Interviewer: The binder, an antibody Fv, covers a largely beta-strand surface of a bacterial DUF4258 domain-containing protein, where arginines lie among nonpolar side chains and a neighbouring loop presents a tyrosine.

The target sequence: MGRRRIARLVKAGEYQMTRHAYDQMIARDIFIRQVEDAVVNGRVAGRWAERDGEKLAIIGERFNGDFIKVVVKDSEIPKVITVCYPYEEID

The starting binder: VH: EVQLVQSGAEVKKPGASVKVSCKASGYNFRRFAAHWVRQAPGQGLEWIGYIIPVDGKTTYARKFQGRVTMTADTSTSTVYMELSSLRSEDTAVYYCARDLAGAPSDFAYWGQGTLVTVSS VL: DVQVTQSPSSLSASVGDRVTITCRSSQSYSSGYYIPIFSWYLHKPGKAPQLLIYEEDIRESGVPDRFSGSGSGTDFTLTISSLQPEDFATYYCQQHSLFHLTFGQGTKVEIK

A model of the two together, with the target as the first chain:
Amino acid sequence: MGRRRIARLVKAGEYQMTRHAYDQMIARDIFIRQVEDAVVNGRVAGRWAERDGEKLAIIGERFNGDFIKVVVKDSEIPKVITVCYPYEEID
Amino acid sequence: EVQLVQSGAEVKKPGASVKVSCKASGYNFRRFAAHWVRQAPGQGLEWIGYIIPVDGKTTYARKFQGRVTMTADTSTSTVYMELSSLRSEDTAVYYCARDLAGAPSDFAYWGQGTLVTVSS
Amino acid sequence: DVQVTQSPSSLSASVGDRVTITCRSSQSYSSGYYIPIFSWYLHKPGKAPQLLIYEEDIRESGVPDRFSGSGSGTDFTLTISSLQPEDFATYYCQQHSLFHLTFGQGTKVEIK
């Protein structure tokens, strides 16, 4: 599945991050390793198809009892689109 | 340790309302959606809806629109589900369950259940 | 409006049997692009439901490896490779999208 491919590539450092995702990380004091760990080890909370590929919303624990949500695009090189708290709307 | 502790069993007459509570502990209550699921005797599990405590946003299954109201009290870490205009088919065990805020459905933590009996 | 149908509604099997339960989604994407995600639960009388499988084929922590999930598109399967006495229960599939969550009607597994 695309989920496993994305996890493998992100673990290998073979992915991109949008300016928006980076700004959202900074605003929430979320570190890059937490984003990577969430994509690799998290649970898929949403999946949807778009014209140019699928997006996944993955929720992962950054430390005990605290969770983040990462939206990643399933493209040839995975792209982190946004990072937020699980309760927040995407966008 | 995550815990969800529900209020006790209720007996109601048709036409009445019932309000079931679910007190959460062991996690950041504001940041996780709370879901309600019921099971009538001889029936399967039925999702009712969820609430996101931090902003009070709710989503209800179409079947329950207009009869269910969910609220959250962040000061007591308690969510409530109120079902109005009760009928005999609303007799069920009602469960609260924790979700990861508004989209995921992986319910690893459940309340103990609350039996609601609707009888004349 | 997505509906989820399980098959069979009930079954009887002996200890050691391979049991297969299927779950089918109506595949109606009313919001356009959302793709349902499937999970499986075990439910015994007097207890809360127990998550077995999430994301179609991933076992929850502590779930024995005799339980496995598979499938794609709109058809999903829970398999119990060698039925044990403690496995008699009602099994539910569940689908969710970003906006909706639906349980299947359940499959009661009875031990002969």
């Amino acid at each position: 599945m695309g989920r496993r491919r994305i996890a493998r590539l992100v673990k290998a450092g073979e992915y991109q991050m949008t300016r928006h995702a980076y700004d959202q990380m900074i605003a929430r004091d979320i570190f890059i390793r937490q984003v990577e760990d969430a994509v690799v080890n998290g649970r898929v909370a949403g999946r949807w198809a778009e014209r140019d590929g699928e997006k996944l919303a993955i929720i992962g624990e950054r430390f005990n009892g605290d969770f983040i949500k990462v939206v990643v695009k399933d493209s040839e090189i995975p792209k982190v689109i946004t990072v937020c708290y699980p309760y927040e709307e995407i966008d | 340790e995550v815990q969800l502790v529900q209020s006790g069993a209720e007996v109601k007459k048709p036409g009445a309302s019932v309000k079931v509570s679910c007190k959460a502990s062991g996690y950041n209550f504001r940041r996780f959606a709370a879901h309600w699921v019921r099971q009538a005797p001889g029936q399967g599990l039925e999702w009712i809806g969820y609430i996101i405590p931090v902003d009070g946003k709710t989503t209800y299954a179409r079947k329950f629109q207009g009869r269910v109201t969910m609220t959250a009290d962040t000061s007591t870490s308690t969510v409530y589900m109120e079902l109005s205009s009760l009928r005999s088919e609303d007799t069920a065990v009602y469960y609260c369950a924790r979700d990861l805020a508004g989209a995921p459905s992986d319910f690893a933590y459940w309340g103990q259940g609350t039996l609601v009996t609707v009888s004349s | 409006d997505v509906q989820v149908t399980q098959s069979p509604s009930s079954l009887s099997a002996s200890v050691g049997d391979r049991v297969t339960i299927t779950c089918r989604s109506s595949q109606s994407y009313s919001s356009g692009y959302y793709i349902p995600i499937f999970s499986w639960y075990l439910h015994k009388p007097g207890k809360a439901p127990q998550l077995l499988i999430y994301e179609e084929d991933i076992r929850e922590s502590g779930v024995p490896d005799r339980f496995s999930g598979s499938g794609s598109g709109t058809d999903f399967t829970l398999t119990i490779s060698s039925l044990q006495p403690e496995d008699f229960a009602t099994y539910y599939c569940q689908q969710h999208s970003l906006f909706h969550l639906t349980f299947g009607q359940g499959t009661k597994v009875e031990i002969k």

How should we read the variants?

Designer: Nothing here has been made or tested, so structures and binding effects alike are predictions. HC and LC mark the binder's heavy and light chains, and unmarked residues are the target's. Numbering runs sequentially along each chain. The parent sequence is the best design so far.

Interviewer: Start with HC G102P, where the CDR-H3 glycine has no stable contact. True or false: this variant binds less tightly than the starting design.

Designer: False; it is predicted to bind more tightly, and becomes the parent sequence. The proline rests against F67, P86 and Y87, while HC A33 and HC I52 also gain contact with Y87. Its ring probably supplies nonpolar surface and stiffens the loop.

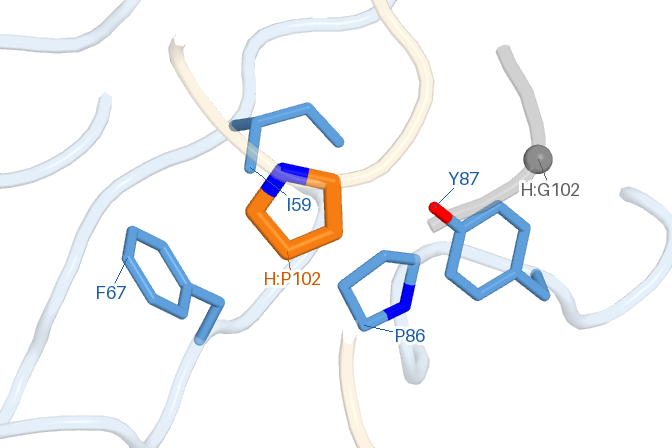
HC G102P near I59, F67, P86 and Y87, with the old residue gray, the new orange and the target's residues blue. Only one of the repeated predictions is pictured each time, with dashes for its possible hydrogen bonds; the discussion ignores those that don't recur across predictions.

Interviewer: In HC R31K + HC D99T, the old arginine forms a salt bridge with D66 and the aspartate grazes Y87. Any binding penalty?

Designer: None predicted, and no bonus either, so the parent sequence stays. Lysine, also positive, preserves the bridge, and threonine gives up only a marginal contact.

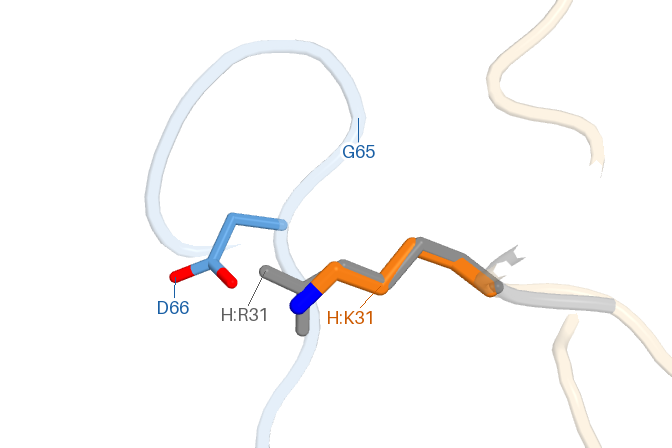
HC R31K near G65 and D66.

Interviewer: LC S31D replaces a CDR-L1 serine with no lasting contact. Would this variant be preferred for engaging the target?

Designer: No; neither is predicted to bind better. Aspartate finds no partner either, which may be why its charge matters little.

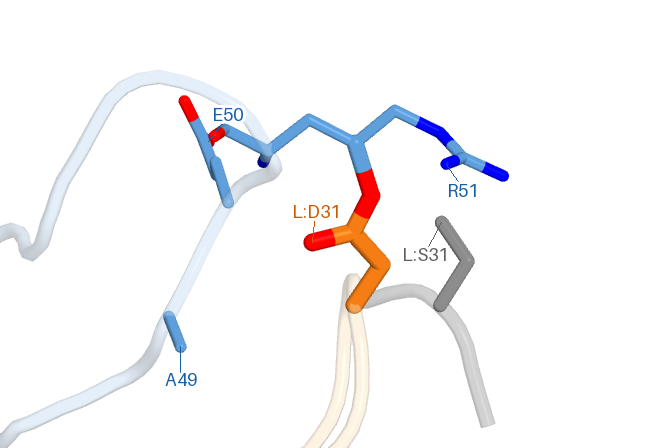
LC S31D near A49, E50 and R51.

Interviewer: LC I35Q replaces a CDR-L1 isoleucine nestled against R47, W48, A49 and E54. True or false: binding weakens.

Designer: True, it is predicted to bind less tightly. The backbone hydrogen bond to R47 survives, but the packing goes. A polar amide seems a poor substitute for hydrocarbon here.

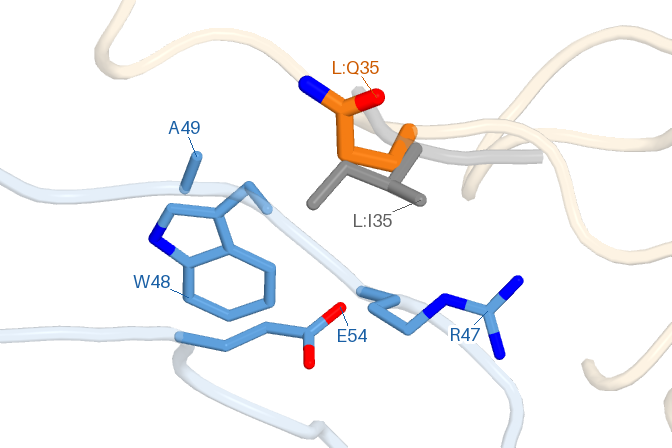
LC I35Q near R47, W48, A49 and E54.

Interviewer: HC A101M + LC I35Q replaces that isoleucine and a CDR-H3 alanine touching F67. Any penalty?

Designer: Yes, a predicted penalty. Methionine reaches both R43 and F67, but apparently cannot offset the packing that glutamine again loses.

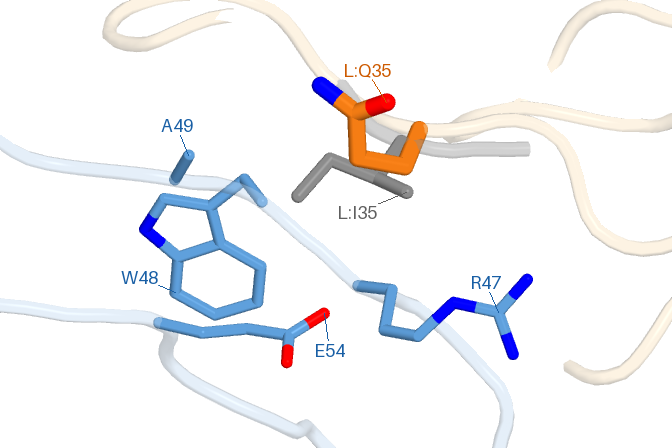
LC I35Q in the paired variant, with R47, W48, A49 and E54.

Interviewer: In HC R31N + LC Y33K, the arginine pairs with D66 and the tyrosine bonds backbone to backbone with A49. Would this variant be preferred?

Designer: No; predicted binding is about equal, and the parent sequence stays. Asparagine trades the salt bridge for a hydrogen bond to the G65 backbone. Lysine keeps the A49 bond, which uses no side-chain atoms.

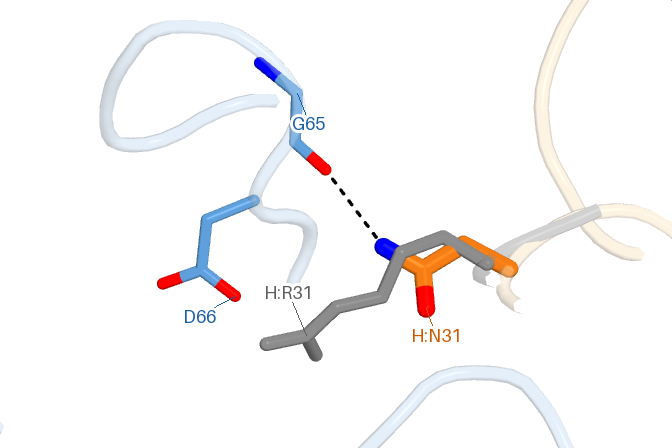
HC R31N near G65 and D66.

Interviewer: Take HC A103V + LC I35L. The alanine touches I59 and makes a backbone hydrogen bond to Y87, while the isoleucine covers the patch around W48. True or false: this variant binds less tightly.

Designer: True, far less tightly by prediction. No reliable bound arrangement emerges, so contacts cannot explain the drop or assign it to either change.

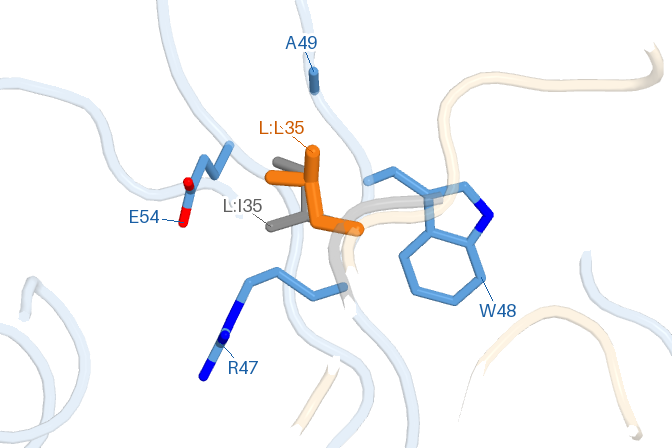
LC I35L with R47, W48, A49 and E54.

Interviewer: HC P102I replaces the proline lying against F67, P86 and Y87. Any binding penalty?

Designer: Yes, a computed penalty. Isoleucine keeps P86 and Y87 but loses F67, and HC A33 lets go of Y87. Proline's shape probably matters beyond its being nonpolar.

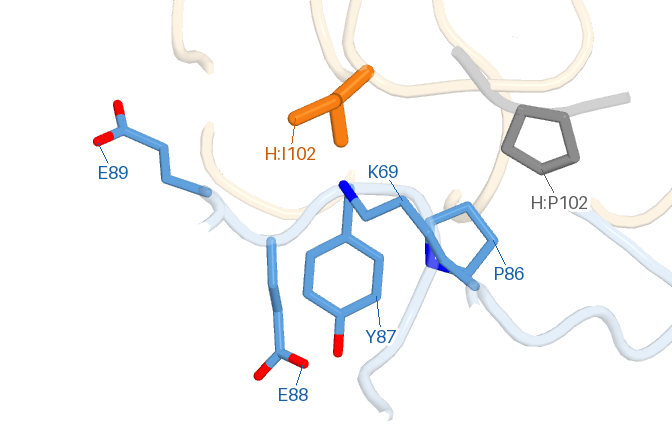
HC P102I near K69, P86 and Y87.

Interviewer: In HC N28P + LC I37L, the asparagine brushes G65 and the isoleucine sits on V44, G46 and R47. Would this variant be preferred?

Designer: No, the parent sequence is expected to bind better. Proline still only brushes G65, leucine trades G46 for A45, and HC P104 loses V44, A45 and I59. Leucine's different branching may disturb CDR-H3, though neither change is isolated.

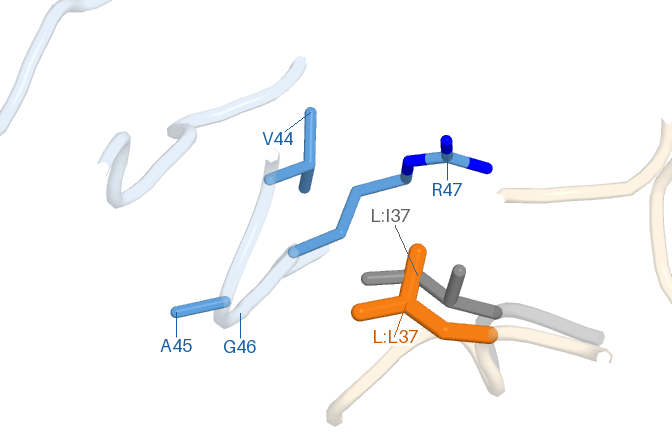
LC I37L near V44, A45, G46 and R47.

Interviewer: In HC I52F + LC Y54E, the CDR-H2 isoleucine touches Y87, and the framework tyrosine lies against R43 and hydrogen-bonds to it. True or false: binding weakens.

Designer: True, and the predicted loss is large. There is no dependable model of the complex to show why. Glutamate might seem a natural partner for R43, but it lacks the ring that an arginine can lie along.

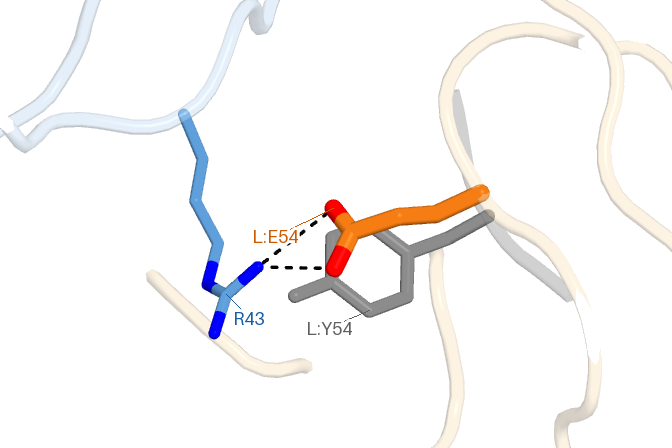
LC Y54E with R43.

Interviewer: HC I52W + LC D57S replaces that same isoleucine and a CDR-L2 aspartate salt-bridged to R4. Any penalty?

Designer: Yes, a modelled penalty. Serine loses the bridge. Tryptophan reaches P86 and Y87, but HC A33 and HC P102 lose Y87, perhaps crowded out. Either change could be responsible.

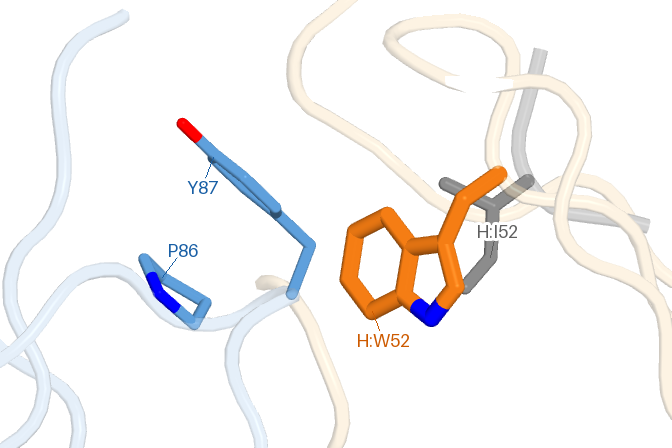
HC I52W near P86 and Y87.

Interviewer: In HC F107L + LC Y33K, the CDR-H3 phenylalanine has no regular target contact, and the tyrosine has its A49 backbone bond. Would this variant be preferred?

Designer: No, predicted binding favors the parent sequence. The A49 bond persists, but HC P104 loses V44 and A45. Since the lysine appears tolerated in its earlier pairing, the phenylalanine may be supporting the loop from within.

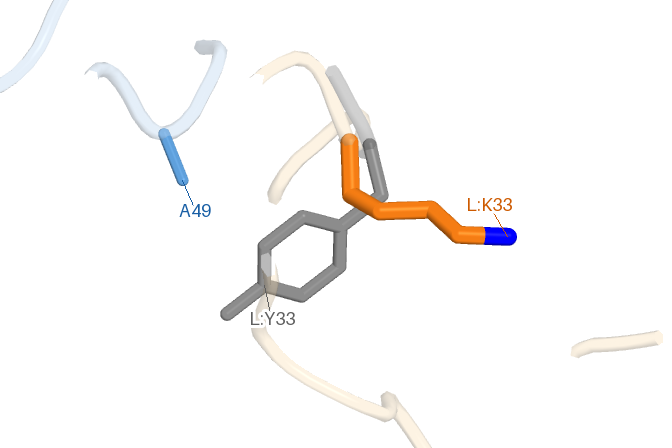
LC Y33K near A49.

Interviewer: HC A33I replaces a CDR-H1 alanine that touches Y87 and hydrogen-bonds to it through the backbone. True or false: this variant binds less tightly.

Designer: True, it is predicted to bind far less tightly. Both contacts vanish, as does the bond from HC A103 to Y87. The bulkier side chain probably keeps that tyrosine from seating.

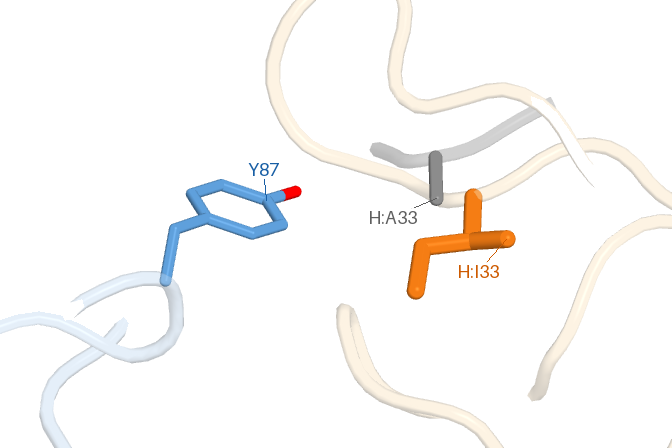
HC A33I with Y87.

Interviewer: LC I35L + LC L98N replaces the isoleucine by W48 and a CDR-L3 leucine that touches G46 and W48 and bonds to the A45 backbone. Any penalty?

Designer: Yes, one is predicted. LC L35 retains the isoleucine's contacts, whereas LC N98 holds none. That suggests the polar asparagine is costly, without clearing the other change.

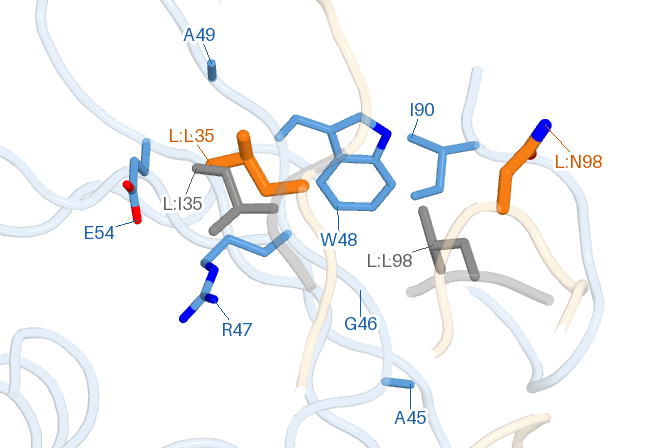
LC I35L + LC L98N near A45, G46, R47 and W48.

Interviewer: In HC V54E + HC A103L, the valine has no settled contact, and the alanine meets I59 and Y87. Would this variant be preferred?

Designer: Yes, it is predicted to bind better, and both changes enter the parent sequence. Leucine keeps the backbone bond to Y87 and spreads across A45, I59 and Y87, while glutamate finds no partner. Fuller nonpolar packing is the likely reason, though the changes come together.

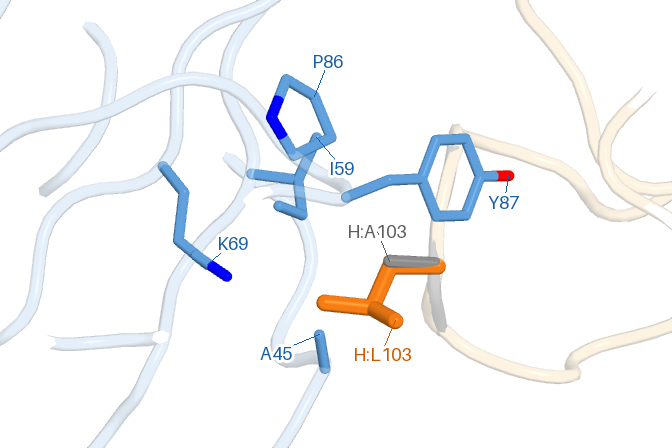
HC A103L near A45, I59 and Y87.

Interviewer: In LC Y34E + LC H96F, the tyrosine leans on W48 and the histidine skims V44 and A45. True or false: binding is weaker than for the new parent sequence.

Designer: True, far weaker by prediction. Glutamate still meets W48 and phenylalanine skims A45, but HC L103 loses A45 and its Y87 hydrogen bond. A carboxylate may suit tryptophan less than a ring does, but the contacts don't fully explain such a drop.

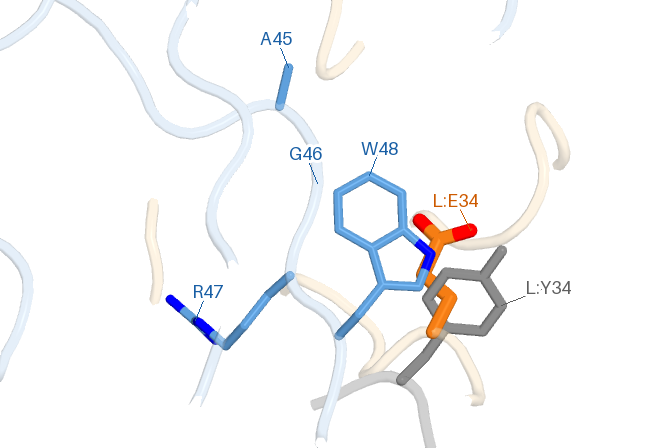
LC Y34E near R47 and W48.

Interviewer: HC P102H + LC Y54F replaces the proline on F67, P86 and Y87 and the tyrosine holding R43. Any penalty?

Designer: Yes, a large predicted penalty. Histidine keeps P86 and Y87 but loses F67, and HC A33 releases Y87, echoing HC P102I. Phenylalanine still touches R43 but has no hydroxyl to bond with it. Both losses may contribute.

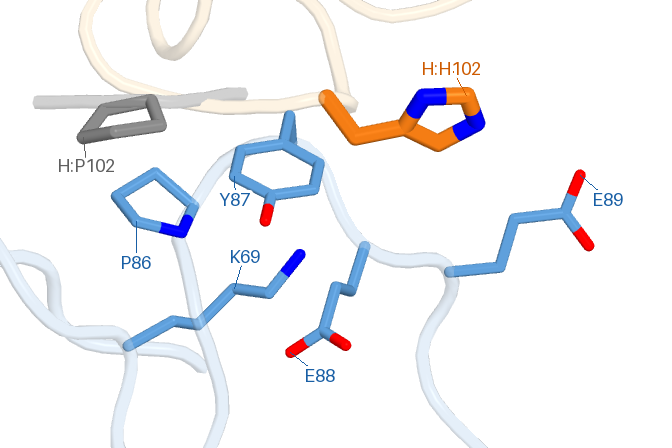
HC P102H near K69, P86 and Y87.

Interviewer: In HC R31S + HC P104T, the arginine now only grazes G65, D66 and Y87, and the proline touches A45. Would this variant be preferred?

Designer: Yes, it is expected to bind better, and both changes are kept. Serine hydrogen-bonds to the G65 backbone and touches F67, threonine meets R43, A45 and I59, and HC L100 gains R43. A short polar residue may fit CDR-H1 more closely while threonine lets CDR-H3 settle, but their shares cannot be separated.

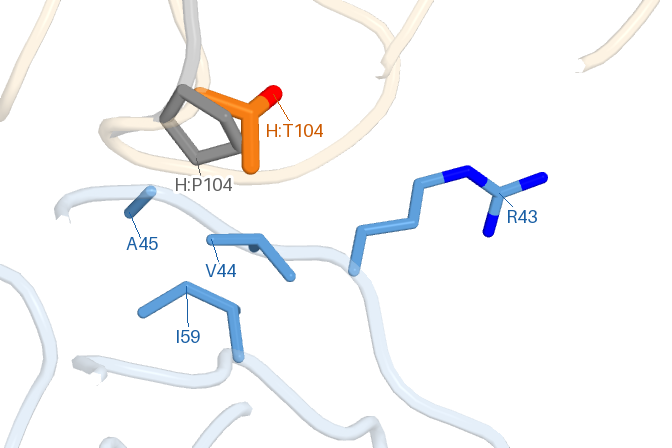
HC P104T near R43, V44, A45 and I59.

Interviewer: Which design is best overall?

Designer: The one carrying HC R31S + HC V54E + HC G102P + HC A103L + HC P104T, predicted to bind far better than the start.

Its sequence: VH: EVQLVQSGAEVKKPGASVKVSCKASGYNFRSFAAHWVRQAPGQGLEWIGYIIPEDGKTTYARKFQGRVTMTADTSTSTVYMELSSLRSEDTAVYYCARDLAPLTSDFAYWGQGTLVTVSS VL: DVQVTQSPSSLSASVGDRVTITCRSSQSYSSGYYIPIFSWYLHKPGKAPQLLIYEEDIRESGVPDRFSGSGSGTDFTLTISSLQPEDFATYYCQQHSLFHLTFGQGTKVEIK

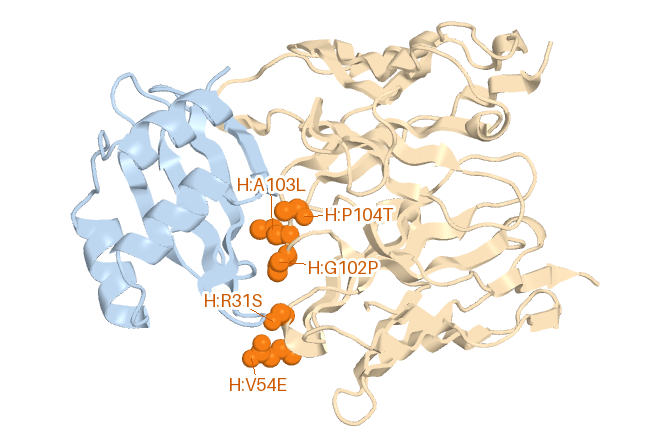
The whole final complex, with the target pale blue, the binder pale orange and the changed side chains as orange spheres.

Interviewer: What does this target want from a binder?

Designer: The predictions favor a CDR-H3 that covers A45, I59, F67, P86 and Y87, with proline at HC 102, leucine at HC 103 and threonine at HC 104, the latter two supported only by paired changes. Y87 appears to need a small residue at HC 33, with isoleucine alongside at HC 52. HC 31 accepts several polar side chains.

Along the strand from R43 to A49, they favor backbone hydrogen bonds backed by nonpolar LC I35, LC I37 and LC L98, with LC Y34 on W48 and LC Y54 on R43. Acidic LC E56 and LC D57 pair with R47 and R4.

The clearest things to avoid are bulk at HC 33, glutamine at LC 35 and loss of the HC 102 proline. Paired changes also caution against aromatics at HC 52, asparagine at LC 98 and replacing the tyrosines at LC 34 and LC 54.